Substitutions in a minibinder against Protein TPRXL

The target is Protein TPRXL from Microbacteriaceae, possibly a single domain of it. Its site combines helices, strands and loops, with many nonpolar side chains and some charged ones.

Target sequence: MTDAGAGRGGDPMNAPEGSTERISLRAELGAAPDPDFTLVLPPGWIRRSVDGAVEKDMLGAMRSRLMQAHRPDLYAQMDRLLRDAFTQMRRVEAVAMFVPSADASEALYLPASLTASIQRAPAGENLDAVVREAIAERGATALLEDKRFLRMETDEVQTLEGERVAVTTVMYLTPIPGSQRRRALRLVLVIMRPVDVPADDPPMVAMRTLFDLCVSTLAWLPAGDAASA

Starting binder, a 76-residue miniprotein: PSENELTPEEEEFLKKLEKKFGKSPELEELVKTVFKYPRRWNEKMQEKIEAAGKKKLSPDEIVMFVGELYPGKFVN

Modelled complex:
């Protein structure tokens, strides 16, 4: 709720303008943030906002890790990769990322990240056609027995800084309450592995299973509340 | 023996899942399994990186240092 209009709303002669401004202000401000959500996360994982302060903090943490590994020679390459990751998150309008914290056990390091963004239907439409196409053409299924979610998995080889890595991507899509299926929460899990490790290697299956469970815990908060953890 | 035991933090995670999915031996075994494999994976990856030495950036180093940070869509 924004009360920036204090002291302005009472001019009857400008009723259409005042009504338009109050309506536009309330409609624009009251076109209102989607509800926030919570997830049960693996031990030591935290939610972070996608902003420049977090980007700077994660760059610093990465440089510290490289120093501890005696690889300061990699700073420039890793800096480019991390900045590119944040550029991609901004391109898809990510609203949150879920990553290990400094407190996460090294025994639970996972070469994975989970990112939340908003998928929007074209003007005047809802997402039903997108969902139908994903099921018909791209192998999308329900998430376990959780019919709230559409789940779609792809696997591909990517080149990062001249090196080939295998990447499994799992998309989880669920309608945002109150959006009349015009907007959906899109959670994207990315798991990296060396190219000589198959996608069905038991650790890779275990990681996907773990996140299927975590995503299935999703709970929406009442409008206006924020997830605290 | 200790390989199959959940840490206190992992036990807390299991309890949160049980609140959502119900308590069952199947869920407990699944959680134990999903944490067993990443522990061994992480150790194996670290050994590979140390054994390779400092010649140039390797795919194993990208996975180890960047895999937790990279978003769901890659450039290009």
């Amino acid at each position: 709720m924004t009360d920036a209009g204090a002291g302005r709303g009472g001019d009857p002669m400008n009723a259409p303008e005042g009504s338009t401004e109050r309506i536009s202000l309330r409609a624009e401000l009251g076109a209102a943030p989607d509800p926030d959500f919570t997830l049960v996360l693996p031990p030591g994982w935290i939610r972070r906002s996608v902003d420049g302060a977090v980007e700077k903090d994660m760059l610093g943490a990465m440089r510290s890790r490289l120093m501890q590994a005696h690889r300061p020679d990699l700073y420039a390459q890793m800096d480019r990769l991390l900045r590119d990751a944040f550029t991609q998150m901004r391109r898809v309008e990510a609203v949150a990322m879920f990553v290990p914290s400094a407190d996460a056990s090294e025994a639970l390091y996972l070469p994975a990240s989970l990112t939340a963004s908003i998928q929007r239907a074209p003007a005047g439409e809802n997402l039903d056609a997108v969902v139908r196409e994903a099921i018909a053409e791209r192998g999308a299924t329900a998430l376990l027995e959780d019919k709230r979610f559409l789940r779609m998995e792809t696997d591909e080889v990517q080149t990062l800084e001249g090196e080939r890595v295998a990447v499994t991507t799992v998309m989880y899509l669920t309608p945002i309450p109150g959006s009349q299926r015009r907007r959906a929460l899109r959670l994207v899990l990315v798991i990296m592995r060396p190219v000589d490790v198959p996608a069905d290697d038991p650790p890779m299956v275990a990681m996907r299973t773990l996140f299927d469970l975590c995503v299935s815990t999703l709970a929406w908060l009442p409008a206006g509340d924020a997830a605290s953890a | 023996p200790s390989e199959n035991e959940l840490t206190p933090e992992e036990e807390e995670f299991l309890k949160k899942l049980e609140k959502k999915f119900g308590k069952s031996p199947e869920l407990e075994e699944l959680v134990k399994t999903v944490f067993k494999y990443p522990r061994r994976w992480n150790e194996k990856m670290q050994e590979k990186i140390e054994a390779a030495g400092k010649k140039k950036l390797s795919p194993d180093e990208i996975v180890m240092f960047v895999g937790e940070l990279y978003p769901g869509k890659f450039v290009n």

All structures and outcomes here are computed, with the effect of each substitution inferred from a predicted interface rather than measured. Each step modifies the parent sequence, meaning the best design so far. Substitutions are always in the binder, and target residues are marked as such.

1. Q: Is G67L predicted to be bad news for binding? A: Yes, it is predicted to be bad news. In helix 3, G67 makes a backbone-to-backbone hydrogen bond with target A112. Leucine loses that bond and only grazes target M58, A85 and M97 as the pose shifts. Such a close backbone approach probably leaves little room for a side chain.

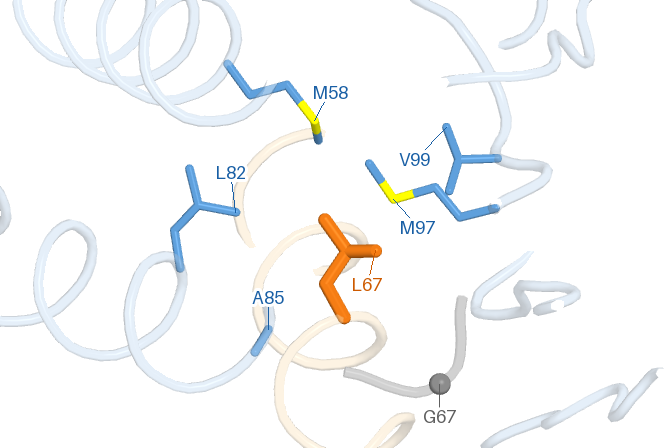
G67L near target M58, A85 and M97, with the old binder laid onto the new pose; old side chains are gray, new ones orange and target residues blue. Here and below, any dashes link polar atoms that lie close in one sampled model; the text follows the consensus of the predictions, so the two can differ.

2. Q: Is the F13K variant expected to bind less or more avidly than the parent sequence? A: Far less avidly, by prediction. F13, in helix 1, rests against target V40, L41, P42, P43, L210 and C214. With lysine, no reliable pose emerges. The likely cause is trading a well-packed ring for a charge on a nonpolar patch.

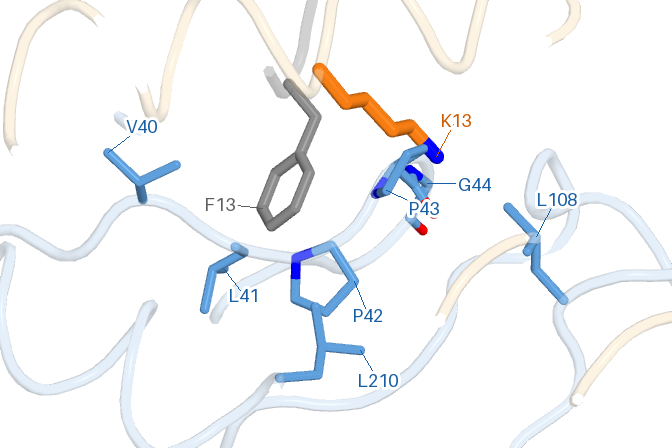
F13K laid onto the earlier design's pose, beside target V40, L41, P42, P43 and L210.

3. Q: Is I62M expected to enhance or reduce affinity? A: It is expected to do neither. I62, in helix 3, contacts target L160, E163 and V165. Methionine keeps target L160 and V165 and exchanges E163 for L81, so either nonpolar side chain seems to serve. The parent sequence stays.

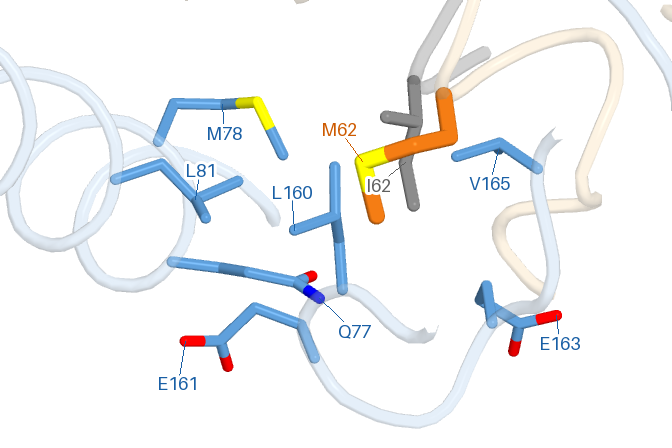
I62M among target L81, L160, E163 and V165.

4. Q: Does the F65W, E68S, Y70E variant gain or lose predicted affinity? A: It loses predicted affinity. The pose shifts, and position 65 leaves target R65, L66, A69 and M78 for L160 and E161. Serine gives up E68's salt bridge to target R65. In the loop after helix 3, E70 pairs with target R91 but abandons tyrosine's packing on target A85, L160 and M192. No single substitution can be blamed.

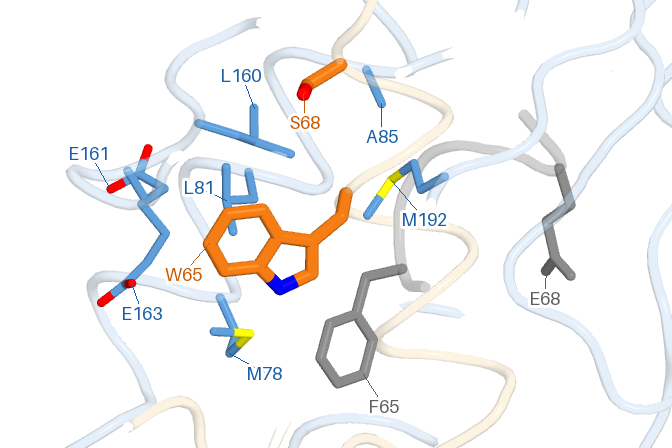
F65W and E68S near target M78, L81, L160 and E161, with the old binder laid onto the new pose.

5. Q: Predicted gain, loss or no change from R39W, P59Y and P71V? A: Essentially no change. W39, in helix 2, reaches target A107, P203 and A206, where arginine made little contact. In a shifted pose, position 59 moves from target E163 to Y109, and position 71 from target A85 and M89 to S113 and T115. Losses elsewhere, including at binder Y37, may cancel the gains. None is kept.

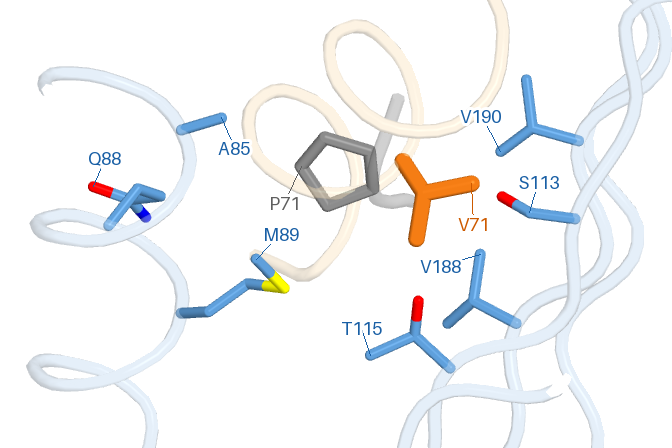
P71V near target A85, M89, S113 and T115.

6. Q: How do L17V, L69Q and G72L together compare with the parent sequence? A: The variant probably matches it. The shorter V17 loosens contact with target L213, and polar Q69 gives up leucine's packing on target M58 and L82. Loop residue L72 adds packing on target V190 and M192, which may compensate. The parent sequence stays.

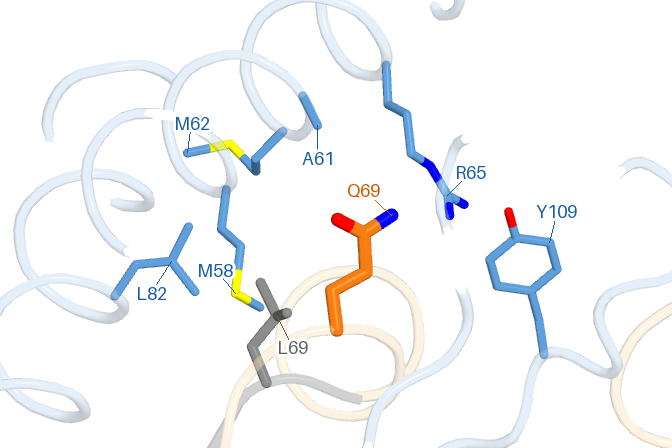
L69Q near target M58, M62 and L82.

7. Q: Is W41I bad news for predicted binding? A: No, it is predicted to be good news, and it is carried forward. In helix 2, tryptophan covers target P111, P194, P203 and M204, whereas isoleucine meets target Y109, L110 and P194. Binder L30 gains target A206 and L210, while binder E68 loses its salt bridge and gains target P111. These mixed changes do not clearly explain the improvement.

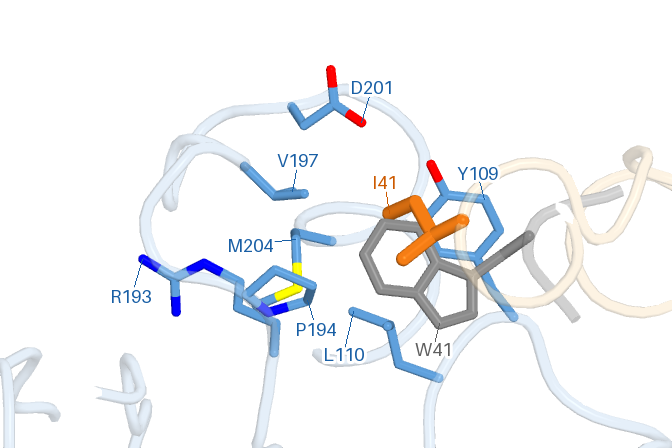
W41I beside target Y109, L110, P194 and M204.

8. Q: Should the E68S, Y70I, V75I variant bind less or more avidly, by prediction? A: Less avidly. S68 loses glutamate's contacts with target P100, S105 and P111. I70 only brushes the target, where tyrosine lay against target L160 and M192. Near the binder's end, I75 picks up target V92, apparently too little to compensate.

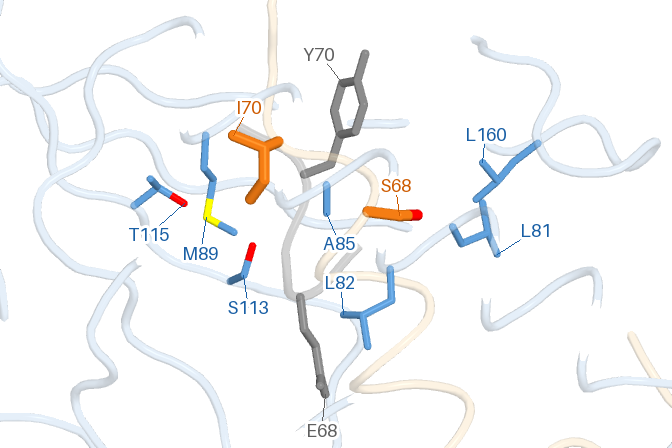
E68S and Y70I near target L81, A85 and L160, with the old binder laid onto the new pose.

9. Q: Is Y70I alone expected to enhance or reduce affinity? A: It is expected to reduce it. Position 70 leaves target L160 and M192 for M89 and T115, with a backbone hydrogen bond to target Q88. The pose shifts, and binder M64 and F65 both lose target R65. In this parent sequence, the tyrosine may help hold helix 3 in place.

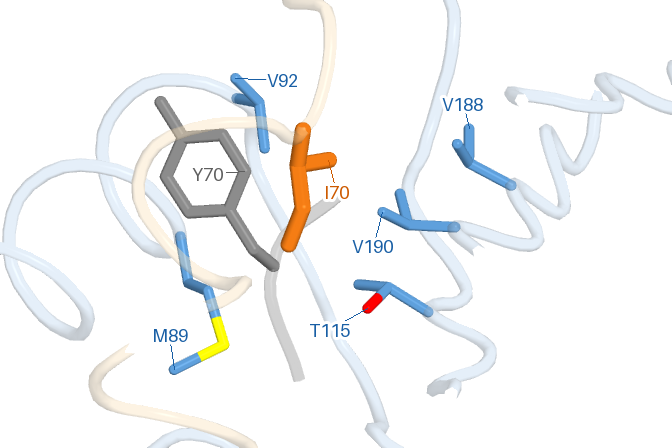
Y70I near target M89, V92 and T115, with the old binder laid onto the new pose.

10. Q: Does the E68S variant gain or lose predicted affinity? A: It loses predicted affinity. Serine still touches target P100 and P111 but not S105, and binder I62, V63 and M64 each lose a contact. E68 has no salt bridge in this parent sequence, so its reach may matter as well as its charge.

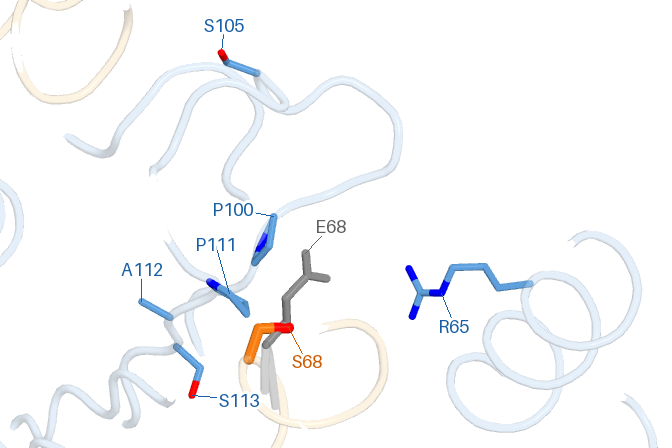
E68S among target R65, P100, S105 and P111.

11. Q: Predicted gain, loss or no change from L30M, V34T and F35M? A: A large predicted loss. All three lie in helix 2. M30 keeps target T209 but exchanges A206 and L210 for L213. T34 brings a hydroxyl to nonpolar target A206 and L210. M35 retains target P43 but loses P42, L108 and L210. Poorer nonpolar packing is a plausible cause, though each substitution's share is unknown.

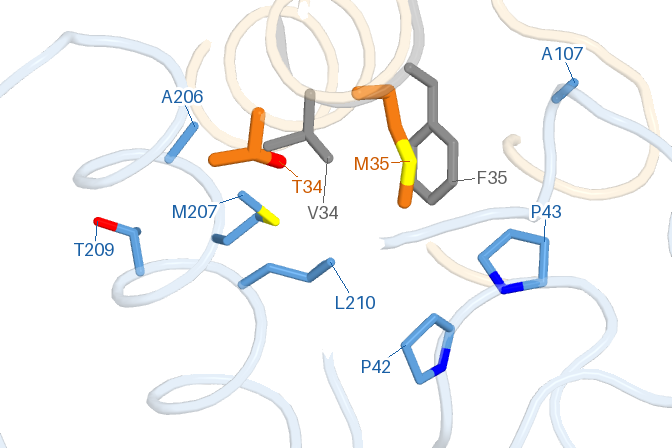
V34T and F35M beside target P42, P43, A206 and L210.

12. Q: How do P38L, L69M and Y70I together compare with the parent sequence? A: The variant probably outperforms it, and all three are carried forward. P38, in helix 2, hardly reaches the target, whereas leucine settles against target L110, A206, M207 and L210, a good chemical match. As the pose shifts, position 69 moves from target M58 and L82 to M62 and R65, and I70 takes up target L81 and L82. Y70I alone is unfavorable in step 9, so its companions either outweigh it or change its setting.

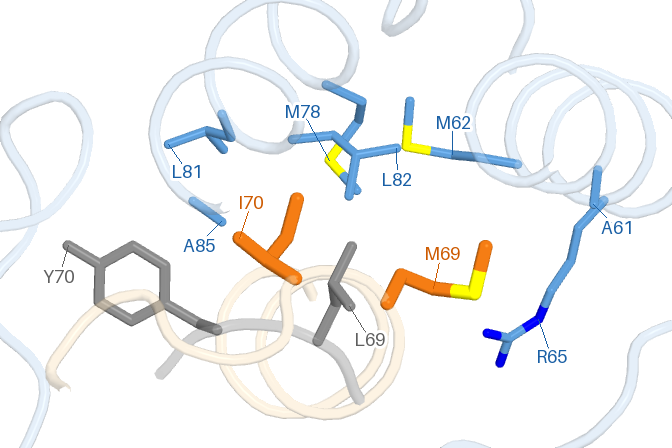
Y70I and L69M near target M62, R65, L81 and L82.

13. Q: Is the combination of E9P, F35D and F65L bad news for predicted binding? A: Yes, it is predicted to be bad news. Position 9, in helix 1, still touches target E106, and L65 keeps target M78 but loses L66. D35 gives up the ring's packing on target P43, L108 and L210, and binder V34 and L38 also lose contacts. A charge beside this nonpolar surface is a likely contributor, but it is not tested alone.

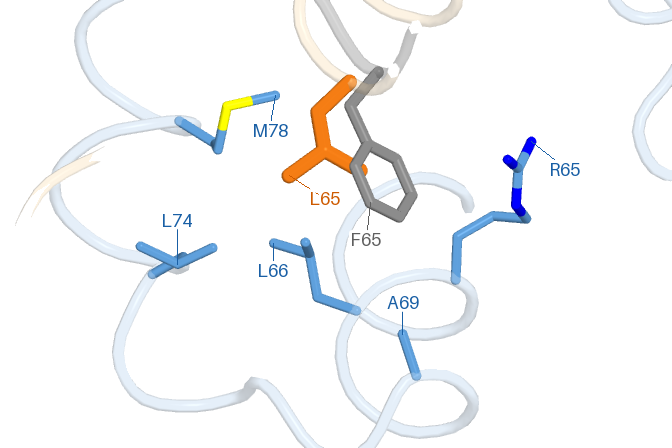
F65L near target L66, L74 and M78.

14. Q: Is the V63L, E68Q, M69F variant predicted to bind less or more avidly? A: Less avidly, and in a different pose. Position 63 leaves target P111, M192, R193 and P194 for a patch around target M58, L82 and F86. Neutral Q68 lacks the parent sequence's restored salt bridge to target R65. Position 69 moves from target M62 and R65 to the strands around L160. With helix 3 relocated, the individual effects cannot be separated.

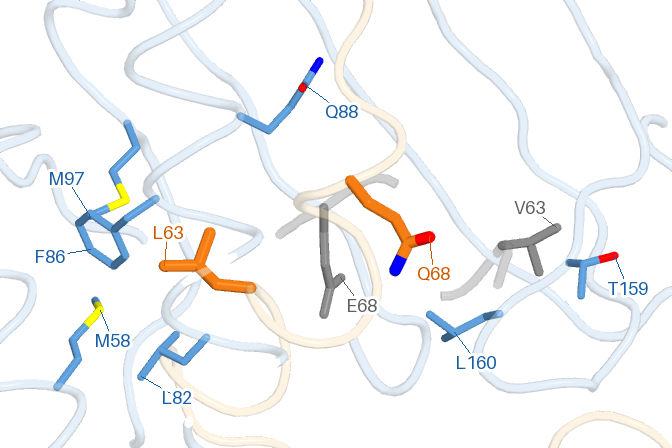
V63L and E68Q near target M58, L82, F86 and Q88, with the old binder laid onto the new pose.

15. Q: Is E68H expected to enhance or reduce affinity? A: It is expected to reduce it greatly. Glutamate pairs with target R65 and lies against target Y109 and L110. Histidine ends up at target D84 and A85 in a different pose. As with serine, the result suggests that a long, acidic side chain helps position this segment.

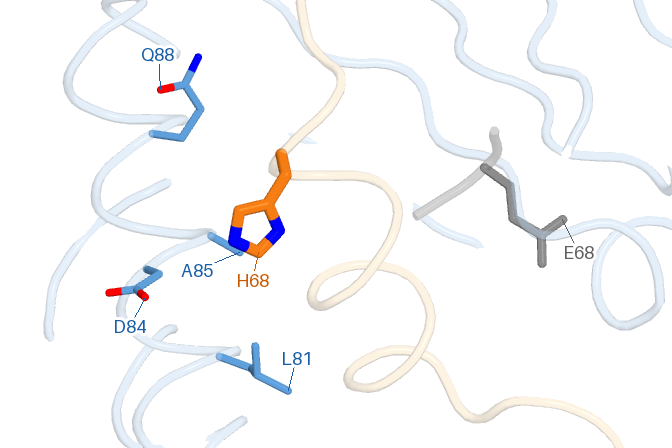
E68H near target D84 and A85, with the old binder laid onto the new pose.

16. Q: Does the I41W variant gain or lose predicted affinity? A: It gains predicted affinity and is kept. I41 now contacts only target P203, while tryptophan spans target P111, P194, V197, P203, M204 and M207. Its broad ring probably fills this nonpolar patch better in the present pose. This reverses step 7, so the preferred residue evidently depends on the rest of the binder.

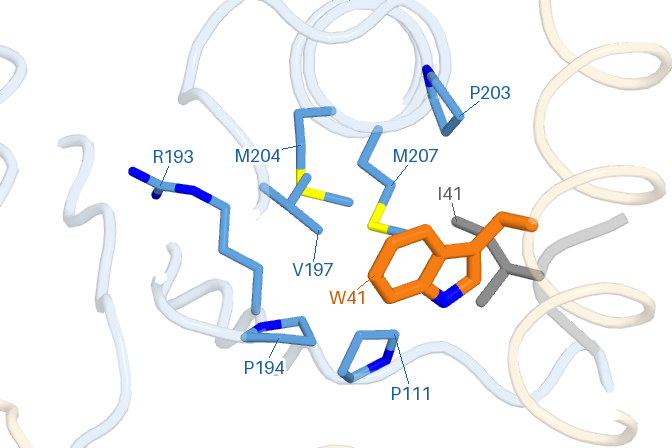
I41W among target P111, P194, V197, P203, M204 and M207.

The best design is the one from step 16. It differs from the start by P38L, L69M and Y70I, and its predicted interface is confident and far better than the starting one.

Final sequence: PSENELTPEEEEFLKKLEKKFGKSPELEELVKTVFKYLRRWNEKMQEKIEAAGKKKLSPDEIVMFVGEMIPGKFVN

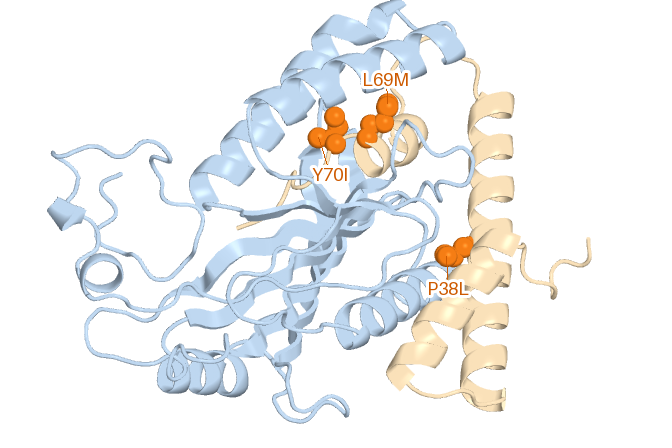
The final complex, with the target pale blue, the binder pale orange and side chains that differ from the start as orange spheres.

For this target, the predictions favor broad nonpolar packing with a few well-placed polar contacts. In helix 1, they favor the F13 ring against target V40 to P43, L210 and C214. In helix 2, they favor nonpolar L30, V34, F35 and L38, supported only as groups, on and around the target helix bearing A206 and L210. Alongside L38, M69 and I70, the large W41 is preferred near target P194 and M204.

In helix 3, the predictions favor glycine at 67, whose backbone meets target A112, and glutamate at 68, near target R65. Position 62 accepts isoleucine or methionine. M69 and I70 are supported only together with L38. The predictions disfavor lysine at 13, leucine at 67 and serine or histidine at 68, and more tentatively a charge at 35. Choices at 41 and 70 need rechecking whenever other positions change.